# Side-chain replacements in a minibinder for a Sel1 repeat protein

The starting design is a helical minibinder of 87 residues. It lays its second and fourth helices against a mostly helical surface of its target, a Sel1 repeat family protein from Arundo donax.

Target sequence: MYNISLCYNFGEGLAHDPVRAKKWLQLAADCGHKKALYECGIKLCAAGDKVKSLTYLELATRRGETAAAHMRDVIIESLSVANAQRALSDADKWKPRALHPRR

Starting design: SEEEEEVEGMSEEELIAKIKRLMPKVLKTDDEKEKARILKKLFRFIKNVAKKFAKKSRKSLRKFKNMLQFVGALMDPKTLAELKAEQ

The predicted pose of the binder on its target:
């Protein structure tokens, strides 16, 4: 999923499809892929959703994405205590999507 | 440059601390000119940090490249392309 996201984002011709790259990136993140979680957190921050960004960065941090820990701390400092606590609580409740056969 | 000399004299922990001090200012400001100014400064700084660690530590290099990716995502795409083309 994450590698497919890269192919659509950086591919040529028919493979270069930013819309499909975003969809595959989100699916990889939903499955708990740490690099996908980090990139989703980046995109959310760039879009102004710092609370949801913090949730994804915390999840990426828990899965060993070292840069996410530092950026998580940066976002926490930019948020109210209540909003940061809500984002971290959402991370505690978050569950990875299971990949099941299509049946 | 003064930025390259500063980076050379700082430990990895000090470099991370500087990034973590400047980034919240970007996220708190509503002034687009000030945000752009700080983002350009951060991008050049982290790029120089990544250069310092490129031959010293693959783990540190990856960390700073991921931070650079974060900063770049907050920048105007045209400005980002120009900064990537520098050096």
């Amino acid at each position: 999923m994450y590698n497919i996201s890269l192919c659509y984002n950086f591919g040529e011709g028919l493979a270069h499809d930013p819309v499909r790259a975003k969809k595959w990136l989100q699916l990889a993140a939903d499955c708990g892929h740490k690099k996908a979680l980090y990139e989703c957190g980046i995109k959310l921050c760039a879009a102004g959703d710092k609370v949801k960004s913090l949730t994804y960065l915390e999840l990426a941090t828990r899965r060993g994405e070292t840069a996410a820990a530092h950026m998580r701390d940066v976002i926490i400092e930019s948020l109210s205590v209540a909003n940061a606590q809500r984002a971290l609580s959402d991370a505690d409740k978050w569950k990875p999507r299971a990949l099941h056969p299509r049946r | 440059s003064e930025e390259e000399e500063e980076v050379e004299g700082m430990s990895e922990e000090e470099l991370i601390a500087k990034i973590k001090r400047l980034m919240p200012k970007v996220l708190k400001t509503d002034d687009e000119k000030e945000k752009a100014r700080i983002l350009k400064k951060l991008f050049r700084f982290i790029k120089n940090v990544a250069k310092k660690f490129a031959k010293k530590s693959r783990k540190s290099l990856r960390k700073f490249k991921n931070m650079l990716q974060f900063v770049g995502a907050l920048m105007d795409p045209k400005t980002l392309a120009e900064l990537k083309a520098e050096q």

On the binder's helix 2, Lys20, Met23, Pro24 and Leu27 gather around target Val74. On helix 4, Met67 rests against target His70 and Met71, while Phe70 reaches into a largely hydrophobic patch nearby.

All structures and outcomes here are computed predictions, untested by experiment. Each step makes one replacement in the template, the best design so far.

## Step 1: A73S

Problem: Does A73S reduce the binder's predicted hold on the target?

Solution: Yes, sharply. Binder Ala73 only grazes target Ile42 and Ala46, yet with serine the binder cannot be placed reliably. A hydroxyl may be unwelcome beside these nonpolar residues.

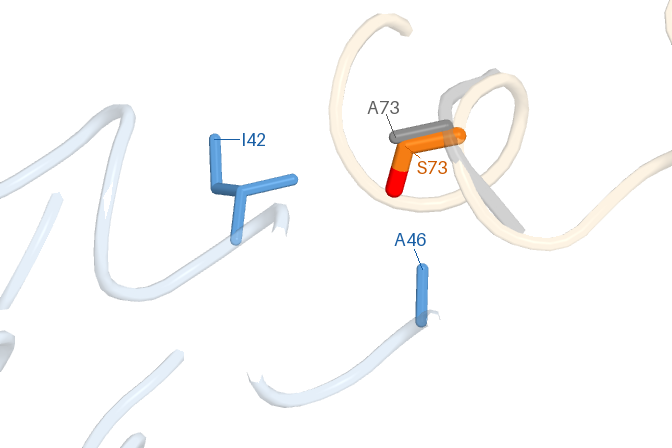
A73S, with the old side chain in gray, the new one in orange, and target Ile42 and Ala46 in blue. Here and below, any dashes link polar atoms that lie close in one sampled model; the discussion ignores those that don't recur across predictions.

## Step 2: L27I

Problem: Would L27I hurt how the binder sticks?

Solution: Yes, it is predicted to hurt badly. Isoleucine keeps leucine's backbone hydrogen bond to target Lys50 and its contacts with Val74 and Ser78, but touches Lys50 in place of Ile75. Branching nearer the backbone may spoil the fit.

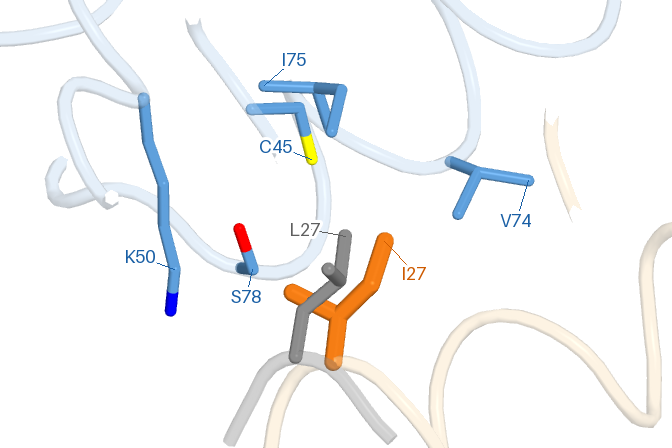
L27I among target Cys45, Lys50, Val74, Ile75 and Ser78.

## Step 3: K20N

Problem: Is K20N likely to strengthen binding?

Solution: No, it probably weakens it greatly. Binder Lys20 lies along target His70 and Val74 and forms a salt bridge with Asp73. Asparagine yields no dependable model of the complex, perhaps because it lacks lysine's reach and charge.

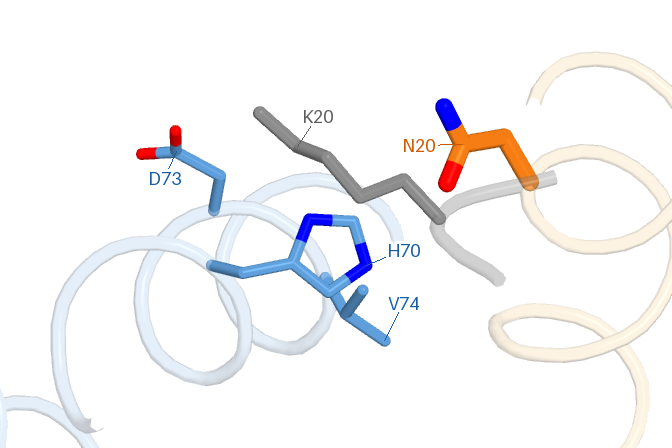
K20N beside target His70, Asp73 and Val74.

## Step 4: F70W

Problem: Does F70W compromise recognition of the target?

Solution: Yes, predicted recognition suffers severely. Binder Phe70 nestles among target Tyr38, Ile42, Cys45, Leu57 and Met71. With tryptophan the binder's placement becomes uncertain, suggesting that the larger ring does not fit.

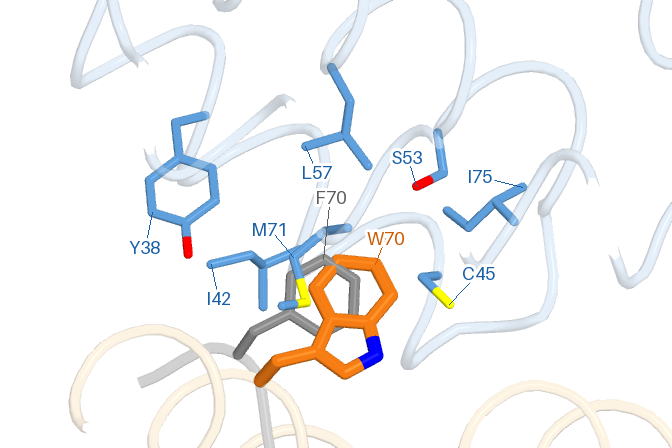
F70W among target Tyr38, Ile42, Cys45, Leu57 and Met71.

## Step 5: N66Y

Problem: What is the expected outcome of N66Y?

Solution: Probably improved binding. Tyrosine keeps asparagine's backbone hydrogen bond to target Tyr38, its hydrogen bond to Glu65 and its contact with Ala67. It also lies against Glu65, and covering more surface may explain the gain.

Elsewhere, binder Lys20 gains a hydrogen bond to target His70, and binder Phe70 trades target Tyr38 and Leu57 for Ile75. N66Y enters the template.

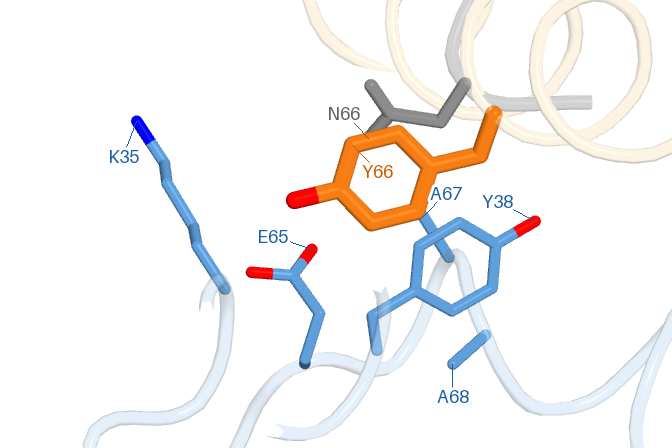
N66Y beside target Tyr38, Glu65 and Ala67.

## Step 6: M67F

Problem: Does M67F raise binding?

Solution: It doesn't; predicted binding falls steeply. Both side chains touch target His70 and Met71, so the contacts don't explain the loss. A rigid ring may fit poorly where methionine can bend.

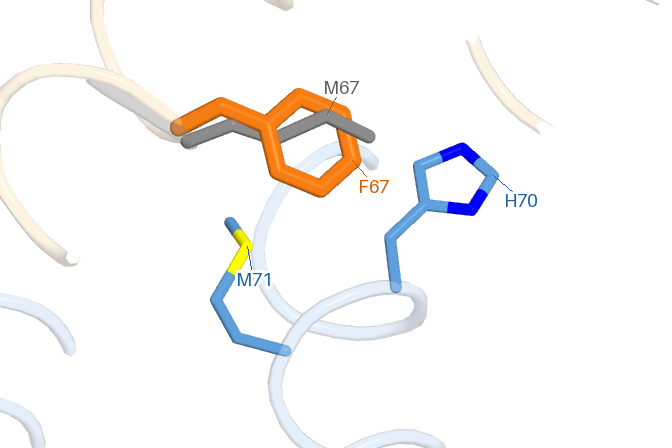
M67F against target His70 and Met71.

## Step 7: K28I

Problem: Does K28I loosen the binder's hold?

Solution: Yes, the modelled hold is reduced. Either residue meets target Ser78, and binder Lys20 even gains contact with target Asp73, leaving the cause unclear. Lysine may simply suit this polar edge better.

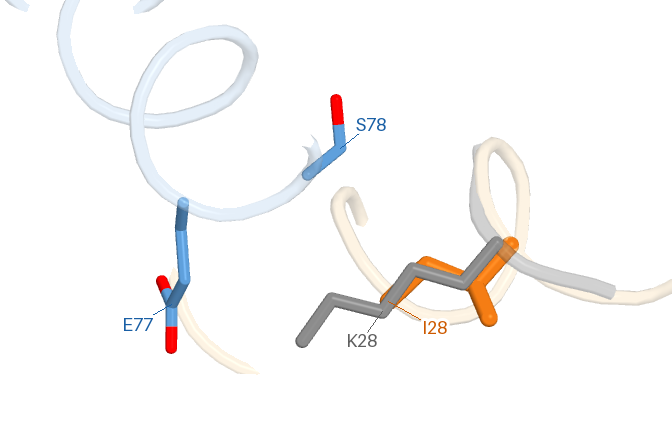
K28I near target Glu77 and Ser78.

## Step 8: A54K

Problem: Would A54K hurt how the binder sticks?

Solution: No, no real effect is expected. On binder helix 3, neither residue makes lasting contact with the target. Binder Met23 picks up target Met71, but the template keeps alanine.

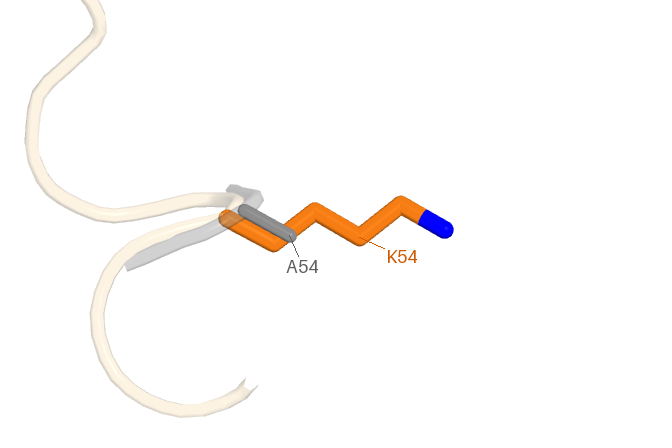
A54K, with no target residue close enough to draw.

## Step 9: A36V

Problem: Is A36V likely to strengthen binding?

Solution: No, it is predicted to be neutral. This helix 3 position also lies off the interface, presumably leaving valine's extra carbons nothing on the target to grip. Alanine stays.

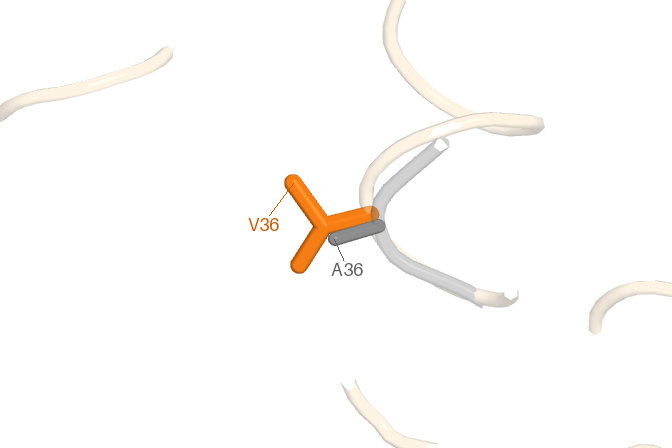
A36V, with no target residue within drawing range.

## Step 10: Q69A

Problem: Does Q69A compromise recognition?

Solution: No, computed recognition is about the same. Binder Gln69 hydrogen-bonds to target Glu39 and leans on Ile42, whereas alanine just brushes Ile42. The bond seems worth little, perhaps because water can substitute. The template retains glutamine.

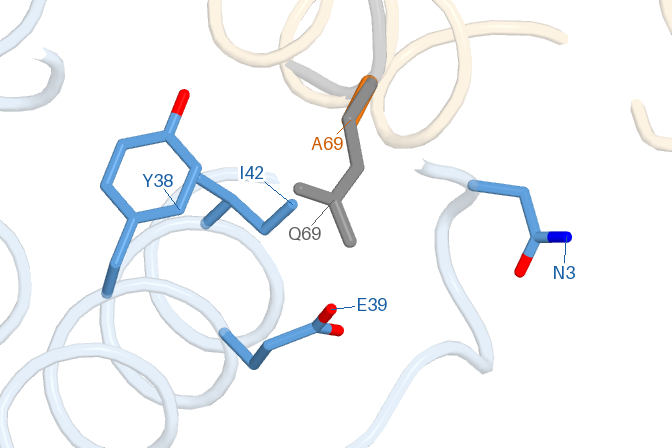
Q69A near target Tyr38, Glu39 and Ile42.

## Step 11: P24V

Problem: What is the expected outcome of P24V?

Solution: Probably stronger binding. Valine touches target Val74 and Glu77 just as proline does, while neighbouring binder Met23 gains target Met71. Proline lacks the backbone NH that helices use for hydrogen bonding, so replacing it may let helix 2 settle better. P24V joins N66Y in the template.

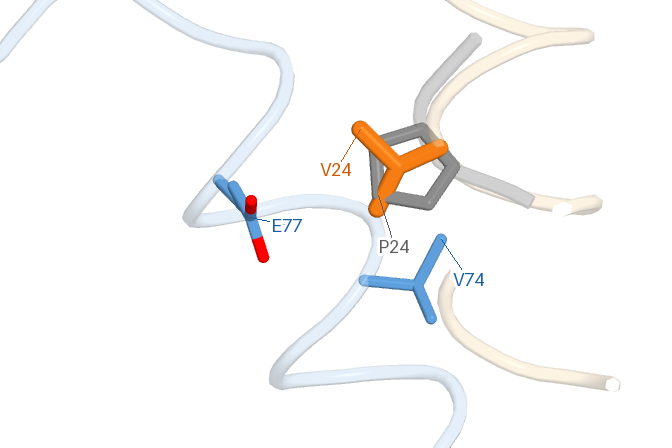
P24V against target Val74 and Glu77.

## Step 12: A73D

Problem: Does A73D raise binding?

Solution: It doesn't; modelled binding drops heavily. Aspartate still meets target Ile42, but binder Arg62 loses its salt bridge to target Glu65, and binder Ile16 leaves target His70. As with serine, a polar group seems ill suited here.

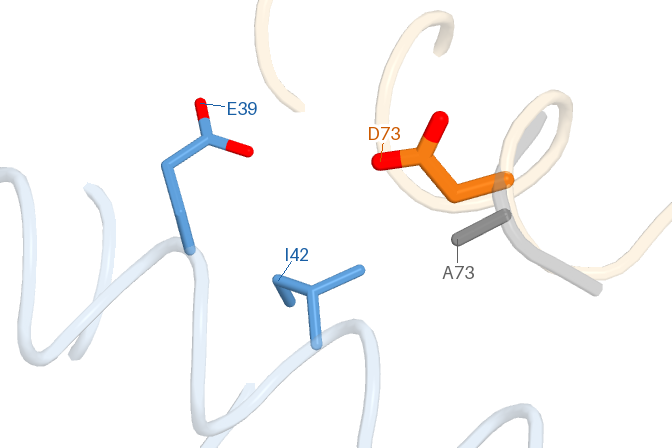
A73D beside target Glu39 and Ile42.

## Step 13: K63E

Problem: Does K63E reduce the binder's hold?

Solution: No, the predicted hold is essentially unaffected. Binder Lys63 skims target Ala67 and His70, and glutamate sits more fully against them, while binder Met23 loses target Met71. Charge appears to matter little here, and lysine stays.

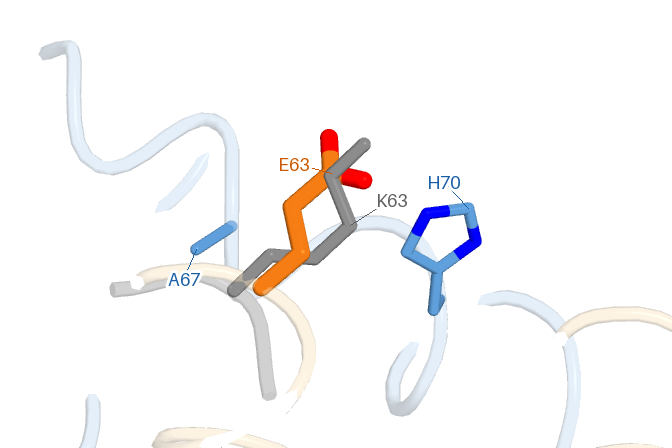
K63E near target Ala67 and His70.

## Step 14: Y66M

Problem: Would Y66M hurt how the binder sticks?

Solution: No, little change is predicted. Methionine gives up the hydrogen bond to target Glu65 but still covers Tyr38, Glu65 and Ala67, and adds Met71. Coverage may therefore matter more than that bond. Tyr66 remains in the template.

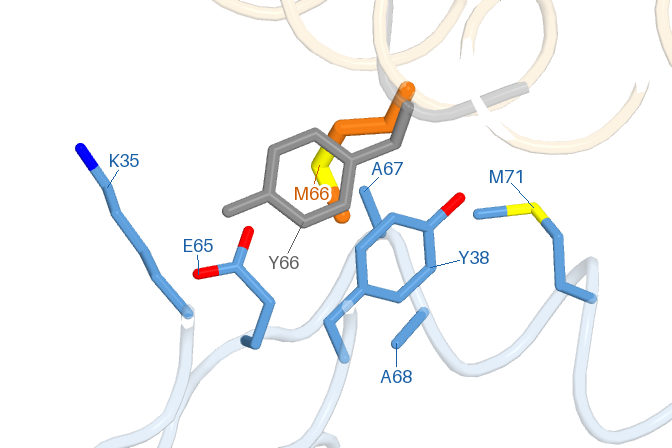
Y66M among target Tyr38, Glu65, Ala67 and Met71.

## Step 15: F70L

Problem: Is F70L likely to strengthen binding?

Solution: No, much weaker binding is expected. Binder Phe70 spans target Ile42, Cys45, Met71 and Ile75, while leucine reaches only Ile42. Binder Tyr66 also loses its hydrogen bonds to the target. Leucine seems too small for a site where tryptophan seems too large.

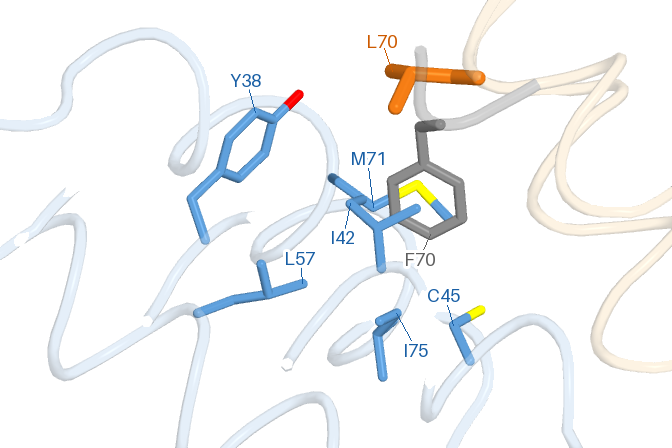
F70L among target Ile42, Cys45, Met71 and Ile75.

## Step 16: M67T

Problem: Does M67T compromise recognition?

Solution: Yes, modelled recognition is badly compromised. The shorter threonine keeps target Met71 but loses His70, as do binder Ile16 and Lys20. A new salt bridge from Lys20 to target Glu77 apparently cannot compensate.

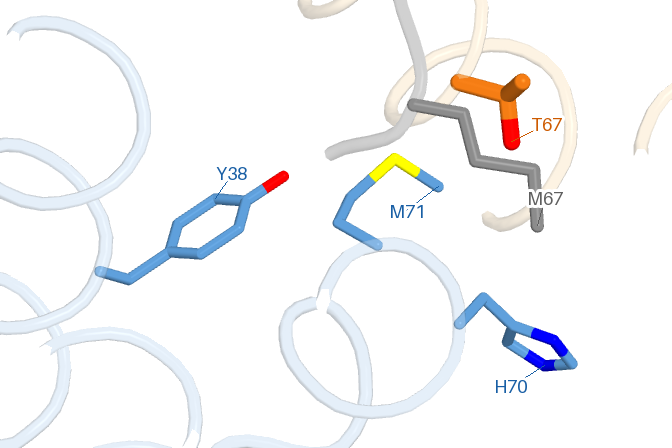
M67T near target Tyr38, His70 and Met71.

## Step 17: M67H

Problem: What is the expected outcome of M67H?

Solution: Probably much diminished binding. Histidine retains target His70 and Met71, yet binder Ile16 and Lys20 again lose His70. Methionine's long, flexible, nonpolar chain may offer a fit that neither ring nor threonine can copy.

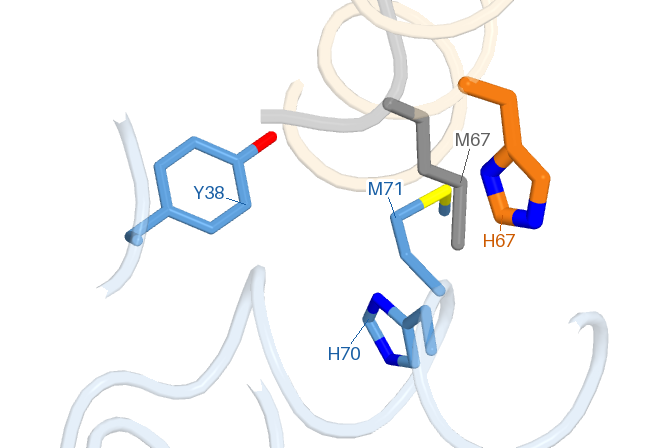
M67H near target Tyr38, His70 and Met71.

## Step 18: Y66H

Problem: Does Y66H raise binding?

Solution: It doesn't; it lowers predicted binding. Histidine preserves the hydrogen bonds but no longer lies against target Glu65, and binder Phe70 returns from target Ile75 to Tyr38 and Leu57. This resembles the asparagine arrangement, again suggesting that coverage matters.

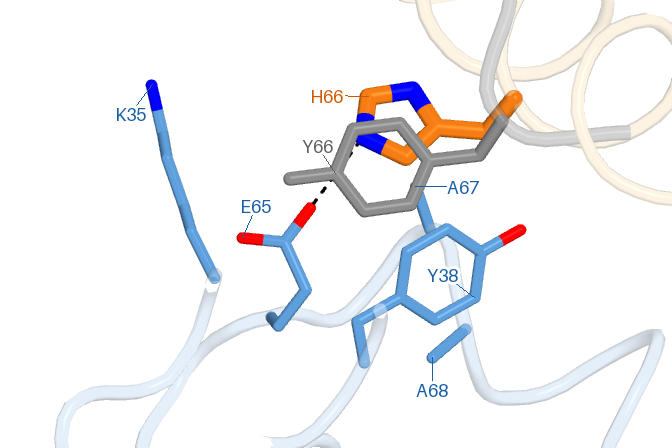
Y66H beside target Tyr38, Glu65 and Ala67.

## Step 19: Y66E

Problem: Does Y66E weaken the binder's hold?

Solution: Yes, the computed hold is reduced. Glutamate keeps target Ala67, loses Tyr38 and brings a negative charge close to Glu65. Repulsion is a plausible cause, and binder Arg62 also loses its salt bridge to that residue.

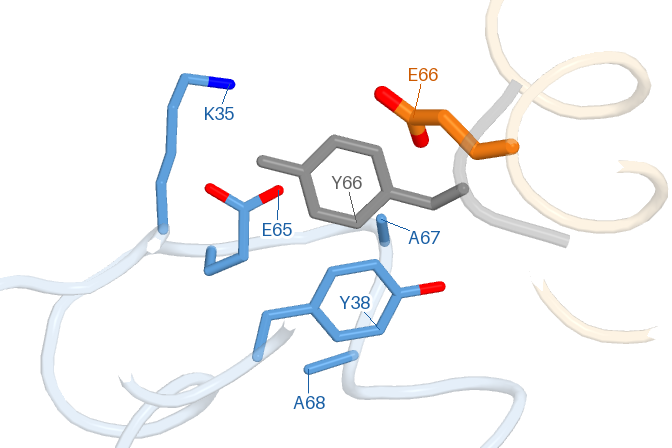
Y66E beside target Tyr38, Glu65 and Ala67.

## The final design: P24V/N66Y

The best design carries P24V/N66Y. It is predicted to bind far better than the starting design, and its interface is modelled with confidence.

Final sequence: SEEEEEVEGMSEEELIAKIKRLMVKVLKTDDEKEKARILKKLFRFIKNVAKKFAKKSRKSLRKFKYMLQFVGALMDPKTLAELKAEQ

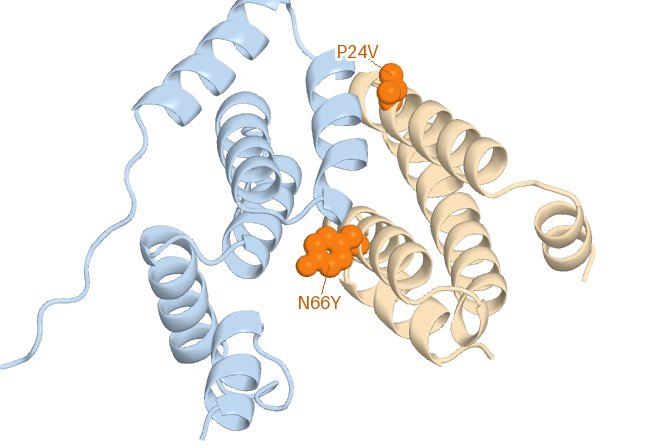
The final complex, with the target in pale blue, the binder in pale orange, and binder Val24 and Tyr66 as orange spheres.

## What this target wants

On binder helix 4, the predictions favor closely fitted nonpolar side chains: Phe70 against target Ile42, Cys45, Met71 and Ile75, Met67 against target His70 and Met71, and Ala73 beside target Ile42. Binder position 66 does best with tyrosine or methionine, which cover target Tyr38, Glu65 and Ala67.

On helix 2, they favor Lys20 reaching target His70, valine over proline at 24, leucine over isoleucine at 27, and lysine over isoleucine at 28. Binder positions 36, 54, 63 and 69 each tolerate the one replacement tried.

The predictions argue against polar groups at binder position 73, resizing Phe70, shortening Lys20, rings or threonine at 67, and asparagine, histidine or glutamate at 66. Overall, a close fit appears to count for more here than an individual hydrogen bond.